A protein surface that mixes aromatic rings with charged groups poses a double problem. A binder must cover the rings, yet every polar group it shields from water needs a suitable new partner. The target here, a sulfatase-modifying factor enzyme-like domain-containing protein, presented such a site, made largely of loops and rich in tyrosine, tryptophan and aspartate. The binder was a nanobody. All structures and binding effects described here came from computation, and none was measured.

Target sequence: MGEKMKKLLLLIATTLLLHSENYTNSIGMEFAKIPSGSFMMGRDSNFEEGNDDELPQHQESVSSFYIQTTEVTQAQWMAVMGSNPSQFKGRTNPVEMVSWYDAKAFIEKLNAKEGTSKYYLSSEVEWEYAARAGSTTAYCFGDDEGGLGEYAWYYYNSNKQTHPVAQKRANKWGLYDMHGNVWEWTSSCDSKNYNSGCYSEGSRSLRGGCWSCDADSSRAAYRSSYSPAVRYYGGGFRVARMLD

Starting nanobody: QVQLQESGGGLVQAGGSLRLSCAASGRTIINYNMGWFRKAPGKEREFVAAIEMIGGRTYYADSVKGRFAFSRDNAKNTVYLQMNSLKPEDTAVYYCVAGIIDTRKYYDENVYDYWGQGTQVTVSS

A model of the two together, with the target as the first chain:
């Protein structure tokens, strides 16, 4: 076995190992396995500027789960739901113009299609844990918004539209577009402070920022919320899955 | 391009009320955060109120909180500023503004791309 063949086999094996925990489902949705662990949720007000609803910073424990490596694409949406609601058309662009109820309906149909109950909409806690990928900084890559354009589609680089998923750098856990492109619905209700219970009846949390967002709105700790019936061209979602 | 046209200004006695309207054309307001700024003679232009494009959440300058109410009517492509308990200090030209940046910096005039020509509000003592 020659040296070039040994190097090629090592590269292939290393690549396969990096993807060994990923799961691809029947309609081409790719999921990364997120390790169990603890993290600091919210912002450290001594080092990160932000809003009051990002406080207090507190420890959360998270069990291992799968989360989609990208937002749900328009192709994936259409494979389950049959039509494309999105304003910015593109098979590999995130689906948008979907309410929280629409996202839940997609997940219900996906579960039925695969004969399971394991797909779900992540909680705000699970979302932030995955987005940070071990970081304690404003963004997964650090605190300097000058780097955001490598990881995100946001107001200053998006040309006022969504873009194909996974065109920017992934975070350390292989997740794309956790900053920017579209806001992502979570299962969590709006809470004024993490410990105060639901702030607004019926509202659901959105995370991550979007193509029309400034850098501040794209921070890992930044929280948004809307009525679950809202549909708009900056809002989509990604899917989580329980382990087998 | 969105075009903004304010109306409903005028002269009113202190303690009175006015309702400003801002009709938009060229684009629908459902895709914009909307706001009001005002300019009094000899003073810097200042933030008055904002309303988010999604959800309709409103924000107010401290000087007008509890007296002014900002609303939007997407069907009429119009936003309204209801001004109650008016004071002489509220005398100004009021500007309707629109922007697409999704931000909580609603008080910063630089996040708004489109400006109306203004409507005069005069509150006599």
């Amino acid at each position: 076995m020659g040296e070039k063949m040994k190097k090629l086999l090592l590269l292939i094996a290393t690549t396969l190992l990096l993807h060994s925990e990923n799961y691809t489902n029947s309609i081409g949705m790719e999921f990364a396995k997120i390790p169990s662990g603890s993290f600091m949720m919210g912002r450290d007000s001594n080092f990160e500027e932000g809003n009051d609803d990002e406080l207090p910073q507190h420890q959360e424990s998270v069990s291992s789960f799968y989360i989609q490596t990208t937002e749900v694409t328009q192709a994936q949406w259409m494979a389950v739901m049959g039509s494309n609601p999105s304003q910015f058309k593109g098979r590999t662009n995130p689906v948008e113009m979907v309410s929280w109820y629409d996202a839940k309906a997609f997940i219900e149909k996906l579960n039925a299609k695969e004969g399971t109950s394991k797909y779900y909409l992540s909680s705000e806690v699970e979302w932030e844990y995955a987005a940070r990928a071990g970081s304690t900084t404003a963004y997964c890559f650090g605190d300097d918004e000058g780097g955001l354009g490598e990881y995100a589609w946001y107001y200053y680089n998006s040309n006022k539209q969504t873009h194909p998923v996974a065109q920017k750098r992934a975070n350390k856990w292989g997740l794309y577009d956790m900053h920017g492109n579209v806001w992502e619905w979570t299962s969590s209700c709006d809470s004024k402070n993490y410990n105060s219970g639901c702030y607004s009846e019926g509202s659901r949390s959105l995370r991550g920022g979007c193509w029309s967002c400034d850098a501040d709105s794209s921070r890992a700790a930044y929280r948004s919320s809307y009525s679950p019936a809202v549909r708009y061209y900056g809002g989509g979602f990604r899917v989580a899955r329980m382990l087998d | 391009q969105v075009q903004l046209q304010e109306s409903g200004g005028g002269l009113v006695q202190a303690g009175g009320s006015l309702r400003l309207s801002c009709a938009a054309s060229g684009r629908t307001i459902i895709n914009y955060n909307m706001g009001w700024f005002r300019k009094a003679p000899g003073k810097e232009r200042e933030f008055v109120a904002a309303i988010e494009m999604i959800g309709g959440r409103t924000y107010y300058a401290d000087s007008v909180k509890g007296r002014f109410a900002f609303s939007r009517d997407n069907a009429k492509n119009t936003v309204y500023l209801q001004m109650n308990s008016l004071k002489p200090e509220d005398t100004a030209v009021y500007y309707c503004v629109a922007g697409i940046i999704d931000t909580r910096k609603y008080y910063d005039e630089n996040v708004y791309d489109y400006w109306g020509q203004g409507t005069q509000v005069t509150v006599s003592s």

Residues are numbered sequentially along each chain, without an antibody numbering scheme. At the outset, all three of the nanobody's binding loops touched the target. N31 of CDR1 lay against target Y233, and I54 of CDR2 against target Y226, V230 and Y232. CDR3 supplied a continuous run of contacts from I100 to R104, including a backbone-to-backbone hydrogen bond between D102 and target S212.

The first step was N31L/R57L, which was estimated to diminish binding. Binder N31 had rested on target Y233 and hydrogen-bonded to it through the backbone, while R57 in CDR2 had no lasting contact. Two polar side chains became hydrocarbons, but the variant could not be placed reliably on the target, and the loss could not be assigned to either. The starting design was retained.

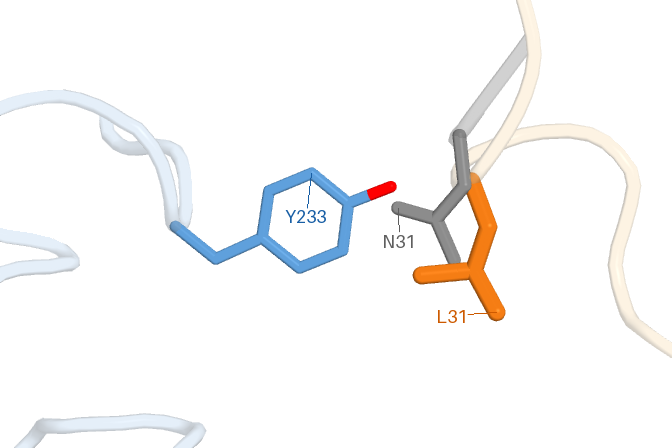
N31L near target Y233, with the old side chain in gray, the new one in orange and target residues in blue. The close-ups each come from a single predicted structure, whose polar contacts are dashed; the text follows the consensus of the predictions, so the two can differ.

The R104K variant was expected to bind on a par with the starting design. Like arginine, lysine at this CDR3 position formed a salt bridge with target D53, lay against Y222 and hydrogen-bonded to the backbone of R223. It gave up the hydrogen bond to Y222 and the contact with N51, while binder I100 gained a contact with target W211. A long, positive side chain apparently met the main need. With no clear gain, the change was not kept.

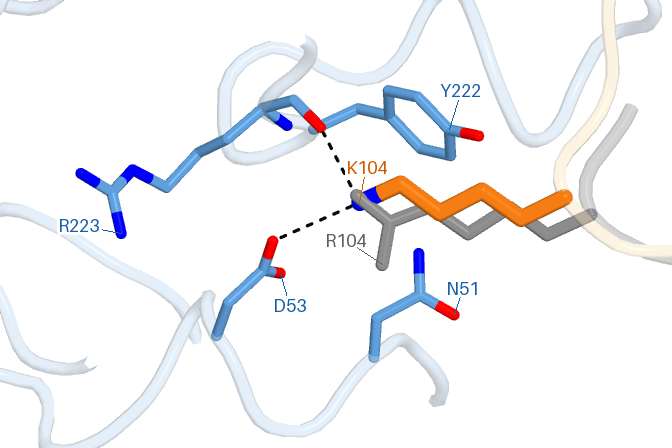
R104K among target N51, D53, Y222 and R223.

The predicted consequence of T103I/K105Y, both in CDR3, was greatly weakened binding. Binder T103 had hydrogen-bonded to target D214, which K105 only grazed. Isoleucine has no hydroxyl to offer a carboxylate, and tyrosine removes a nearby positive charge. Either might have mattered, but no dependable pose emerged to distinguish them, and the pair was discarded.

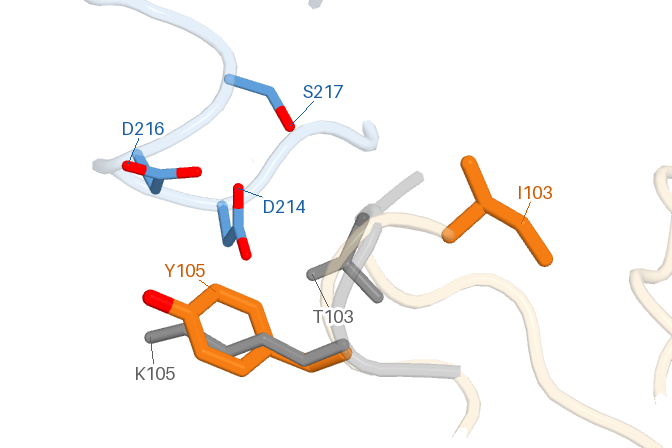
T103I/K105Y laid onto the earlier design's pose, with target D214, D216 and S217.

With I101R/R104G, the nanobody was predicted to bind less tightly than the starting design. Binder I101 had been in contact with target Y155 and D214, and it now became a longer, charged residue. Glycine at 104 removed the side chain that had reached target D53 and Y222. The pose was uncertain, so the two effects remained unresolved, and neither change was kept.

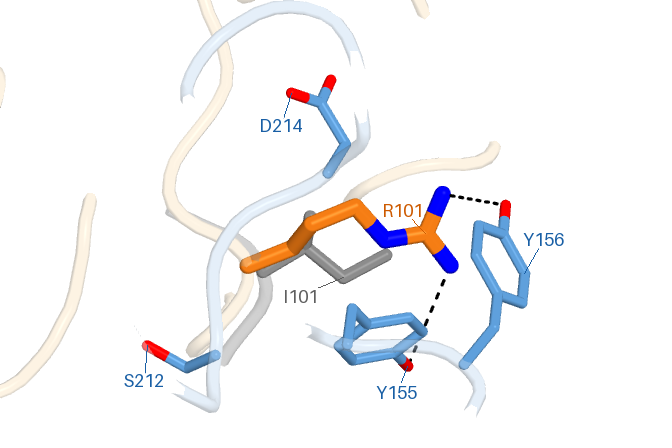
I101R beside target Y155, Y156, S212 and D214.

Next, I100F was estimated to leave binding essentially unchanged. Phenylalanine preserved this CDR3 residue's contacts with target Y155 and K160 and also reached W211. The site evidently had room for a larger nonpolar group, although the added contact brought no clear benefit. The starting sequence remained the best design so far.

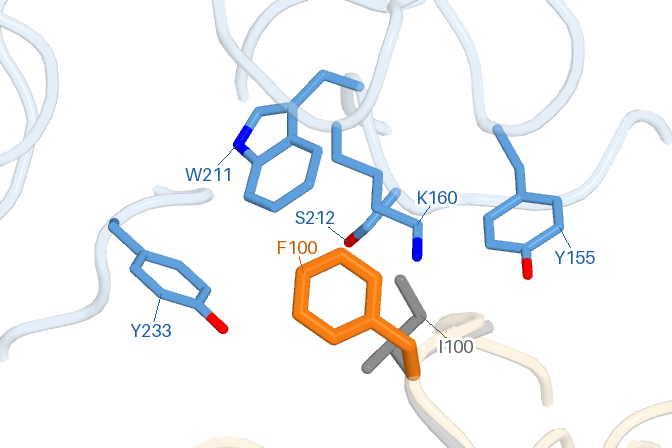
I100F with target Y155, K160, W211, S212 and Y233.

The G55K variant was expected to show stronger binding than the starting design. Glycine at this CDR2 position had made no stable contact, whereas lysine formed salt bridges with target D53 and D190 and lay against S224. The nanobody also shifted. Binder I30 and M53 gained backbone hydrogen bonds to target Y226, and R57 paired with D53. In exchange, binder R104 lost its salt bridge to D53 and its hydrogen bond to Y222, and D102 lost a hydrogen bond to target W183.

The likely benefit was a positive charge within reach of two carboxylates, though the whole rearranged interface may have contributed. G55K was carried forward as the best design so far.

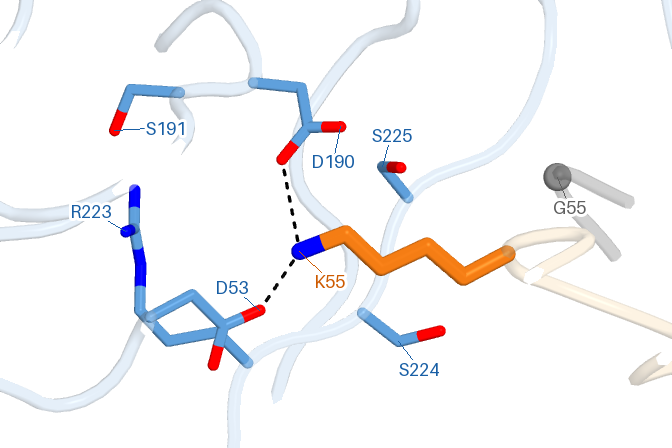
G55K with target D53, D190, R223 and S224, the old binder laid onto the new pose.

On this new background, the modelled effect of M53F was weaker binding. Phenylalanine in CDR2 still touched target Y232, as methionine had, but the pose moved and the backbone hydrogen bonds from binder positions 30 and 53 to target Y226 disappeared. Binder K55 lost its salt bridge with target D53 and its contact with S224. It gained a hydrogen bond to S225, and D102 and R104 recovered earlier partners, apparently without making up the difference. The rigid ring may have fitted less readily than flexible methionine, which was retained.

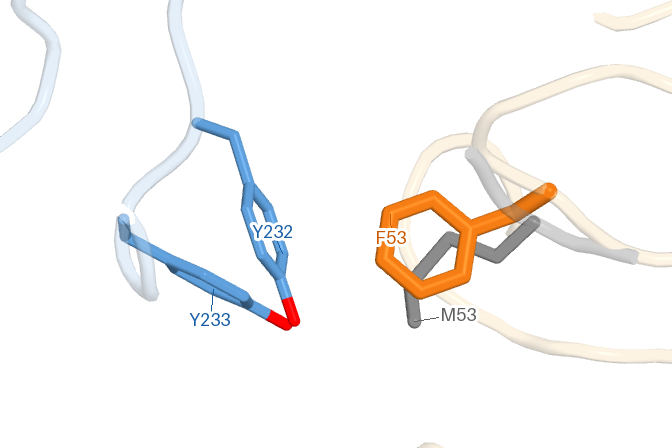
M53F near target Y232 and Y233, the old binder laid onto the new pose.

The R57W variant was predicted to bind less tightly than the best design so far. Binder R57 had by now acquired a salt bridge with target D53 and a hydrogen bond to the backbone of R223. Tryptophan found no persistent partner. The link from binder K55 to D53 and both backbone hydrogen bonds to Y226 were also lost, despite new contacts elsewhere. An arginine that had been idle in the starting pose thus seemed useful in the shifted one, and it stayed.

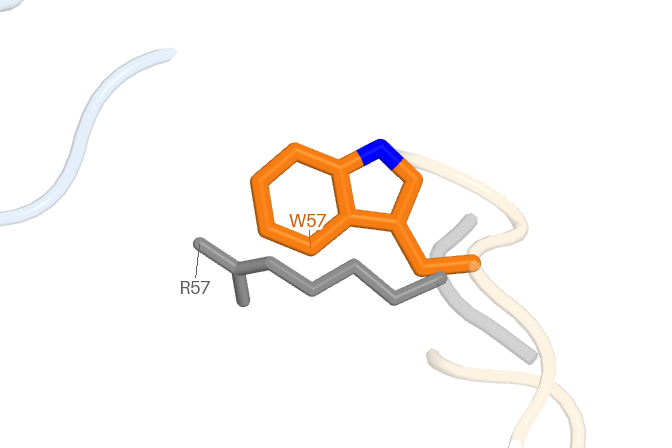
R57W, with the old binder laid onto the new pose and no target residue close enough to be drawn.

T103S was estimated to reduce binding. Serine kept both the hydrogen bond and the close contact with target D214, so the local interactions did not explain the result. Farther away, binder D102 regained target W183, but K55 lost D190, and I30 and M53 lost their hydrogen bonds to Y226. Threonine's extra methyl group may have helped hold CDR3 in shape, and T103 was kept.

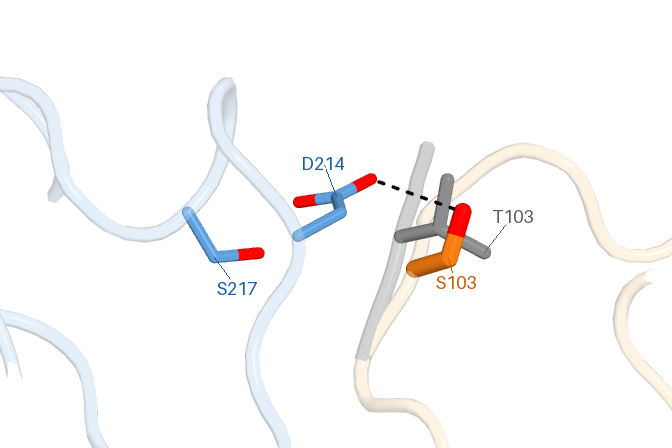
T103S beside target D214 and S217.

The M53T/T103K variant was expected to show much weaker binding than the best design so far. It shortened the side chain that lay on target Y232 and replaced the hydroxyl facing target D214 with a long amine. Lysine might seem a natural partner for aspartate, but opposite charges help only if the geometry allows them to meet. No trustworthy pose was obtained, neither change could be singled out, and both were dropped.

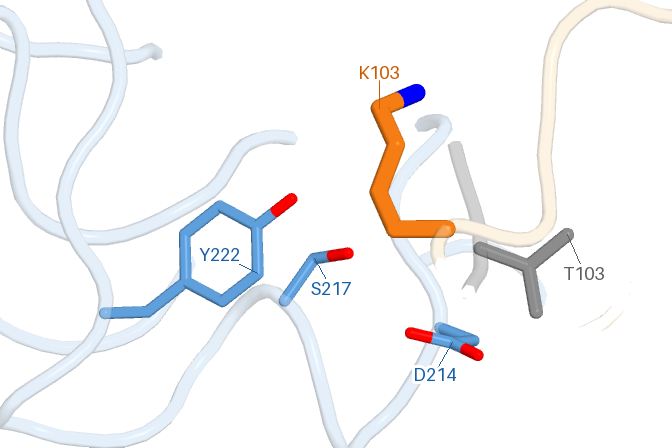
T103K, from M53T/T103K, laid onto the earlier design's pose with target D214, S217 and Y222.

For I54D, the predicted consequence was a large loss of binding. Isoleucine had lain against target Y226 and Y232. Aspartate still touched Y226 and even hydrogen-bonded to it, but no longer reached Y232, and neighbouring binder M53 lost its contacts with both tyrosines. CDR1 traded some contacts for others. One hydrogen bond probably could not repay the cost of partly burying a carboxylate beside aromatic rings, and the change was rejected.

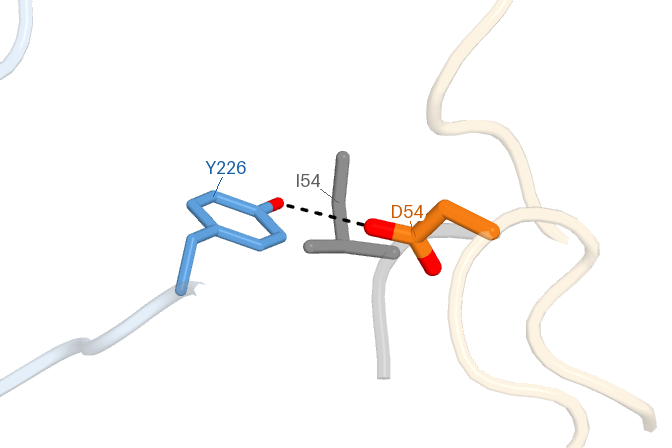
I54D next to target Y226, the old binder laid onto the new pose.

The I101F variant was predicted to bind far less tightly than the best design so far. Binder I101 sat against target Y155, Y156 and D214. Although phenylalanine is also nonpolar, the variant had no well-defined pose. Limited room is a plausible explanation, consistent with the earlier result for the pair containing the long arginine here. Isoleucine was retained.

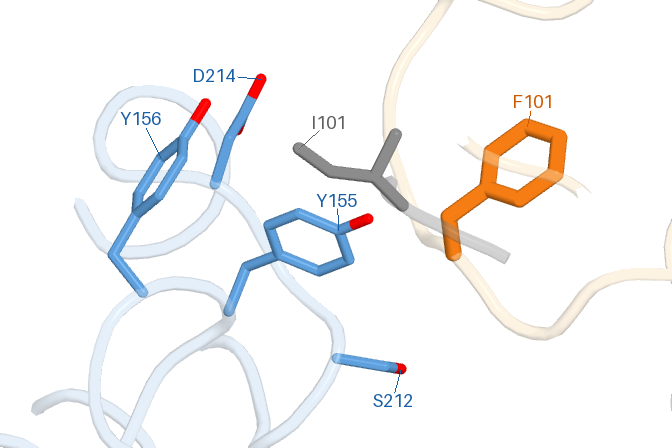
I101F among target Y155, Y156, S212 and D214.

R104S was estimated to diminish binding sharply. In the shifted pose, binder R104 lay along target G50, N51 and D216 and formed a salt bridge with D216, despite the nearby positive charge of target R219. The serine variant could not be positioned with confidence. Since lysine had been tolerated in the earlier pose, the loss of length and positive charge was the likely cause. Arginine stayed.

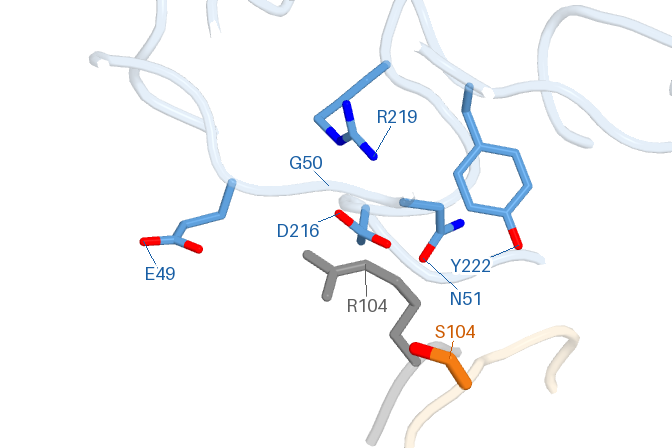
R104S with target G50, N51, D216 and R219.

The D102Q variant was expected to show much stronger binding than the best design so far. Binder D102 had used its backbone to hydrogen-bond with target S212, D214 and S217 while resting on C213, but its carboxylate had no salt bridge. Glutamine preserved these contacts, settled against S217 and added a hydrogen bond to target Y222. A neutral amide probably cost less to bury near the acidic D214 and D216, and its extra length gave it more reach. D102Q joined G55K in the best design so far.

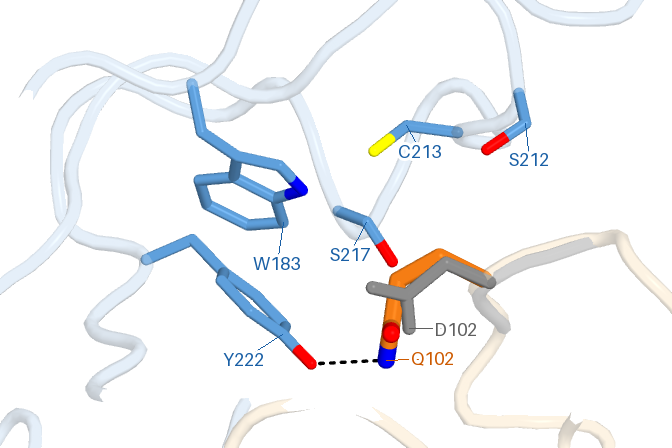
D102Q with target W183, S212, C213, S217 and Y222.

The computed effect of I54N/G99A was strengthened binding. Asparagine at 54 kept the contact with target Y226, gave up Y232, and both touched and hydrogen-bonded to S224. Binder I30 gained a contact with Y232, and K55 with S225. Position 99 in CDR3 had no steady contact before or after, although alanine may have stiffened the loop. Neither change was tested alone, so the credit could not be divided.

Asparagine resembles aspartate in size, which suggested that charge had been the difficulty with I54D, although the backgrounds differed. The gain also came despite binder I100 losing target Y155 and Q102 losing its added contacts with S217 and Y222, hinting that glutamine's value lay partly in its neutrality. Both changes were carried forward.

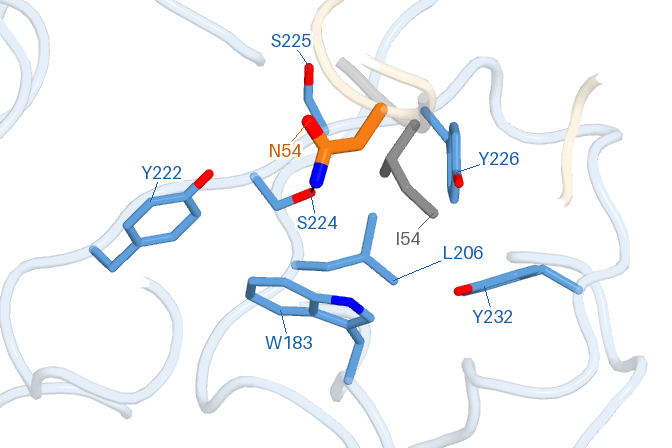
I54N, from I54N/G99A, with target S224, S225, Y226 and Y232.

With Q102D/R104T, the nanobody was predicted to bind far less tightly than the best design so far. Aspartate at 102 kept the same backbone hydrogen bonds but restored the negative charge. Threonine at 104 lost the salt bridge with target D216 and only brushed D214 and D216. Binder I30 also lost target Y232, and R57 lost N51. The result agreed with the earlier single changes at both positions, though their shares here were unknown, and the pair was discarded.

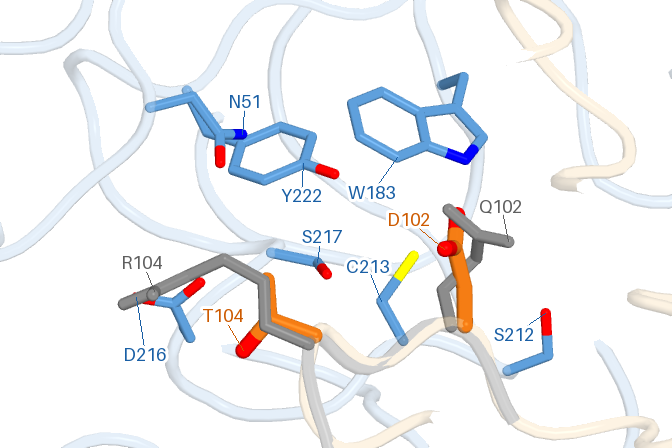
Q102D/R104T with target N51, S212, C213, D216, S217 and Y222.

The best design overall was I54N/G55K/G99A/D102Q. It had a confidently modelled interface and was predicted to bind much more strongly than the starting nanobody.

Final nanobody: QVQLQESGGGLVQAGGSLRLSCAASGRTIINYNMGWFRKAPGKEREFVAAIEMNKGRTYYADSVKGRFAFSRDNAKNTVYLQMNSLKPEDTAVYYCVAAIIQTRKYYDENVYDYWGQGTQVTVSS

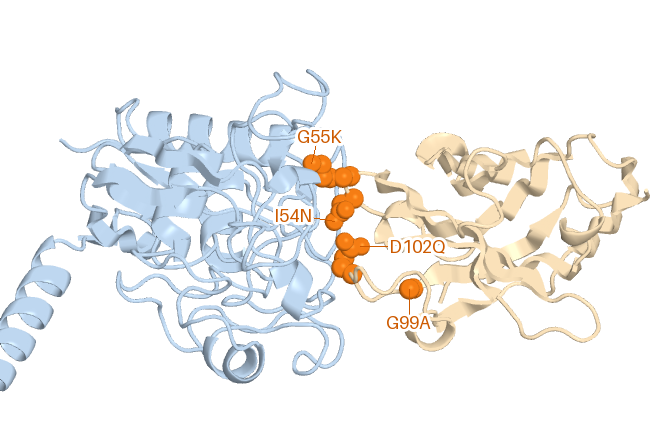
The whole final complex, with the target in pale blue, the binder in pale orange and the side chains that differ from the start as orange spheres.

For this target, the predictions favor a CDR3 whose backbone pairs with the target loop at S212 and D214. They favor neutral glutamine over aspartate at binder position 102, flanked by isoleucine at 101 against target Y155 and Y156 and threonine at 103 against D214. Position 104 appears to need a long, positive side chain, in the final pose an arginine facing target D216. Position 100 accepted either isoleucine or phenylalanine in the starting design.

In CDR2, the predictions favor positive charges, with K55 reaching target D53 and D190 and R57 also engaging D53. Binder I30, N31 and M53 cover the aromatic patch of target Y226, Y232 and Y233, and a neutral amide at 54, in company with alanine at 99, suits its edge at S224. The changes to avoid, on these predictions, are negative charges at 54 and 102, bulky rings at 53, 57 and 101, and shorter side chains at 103 and 104.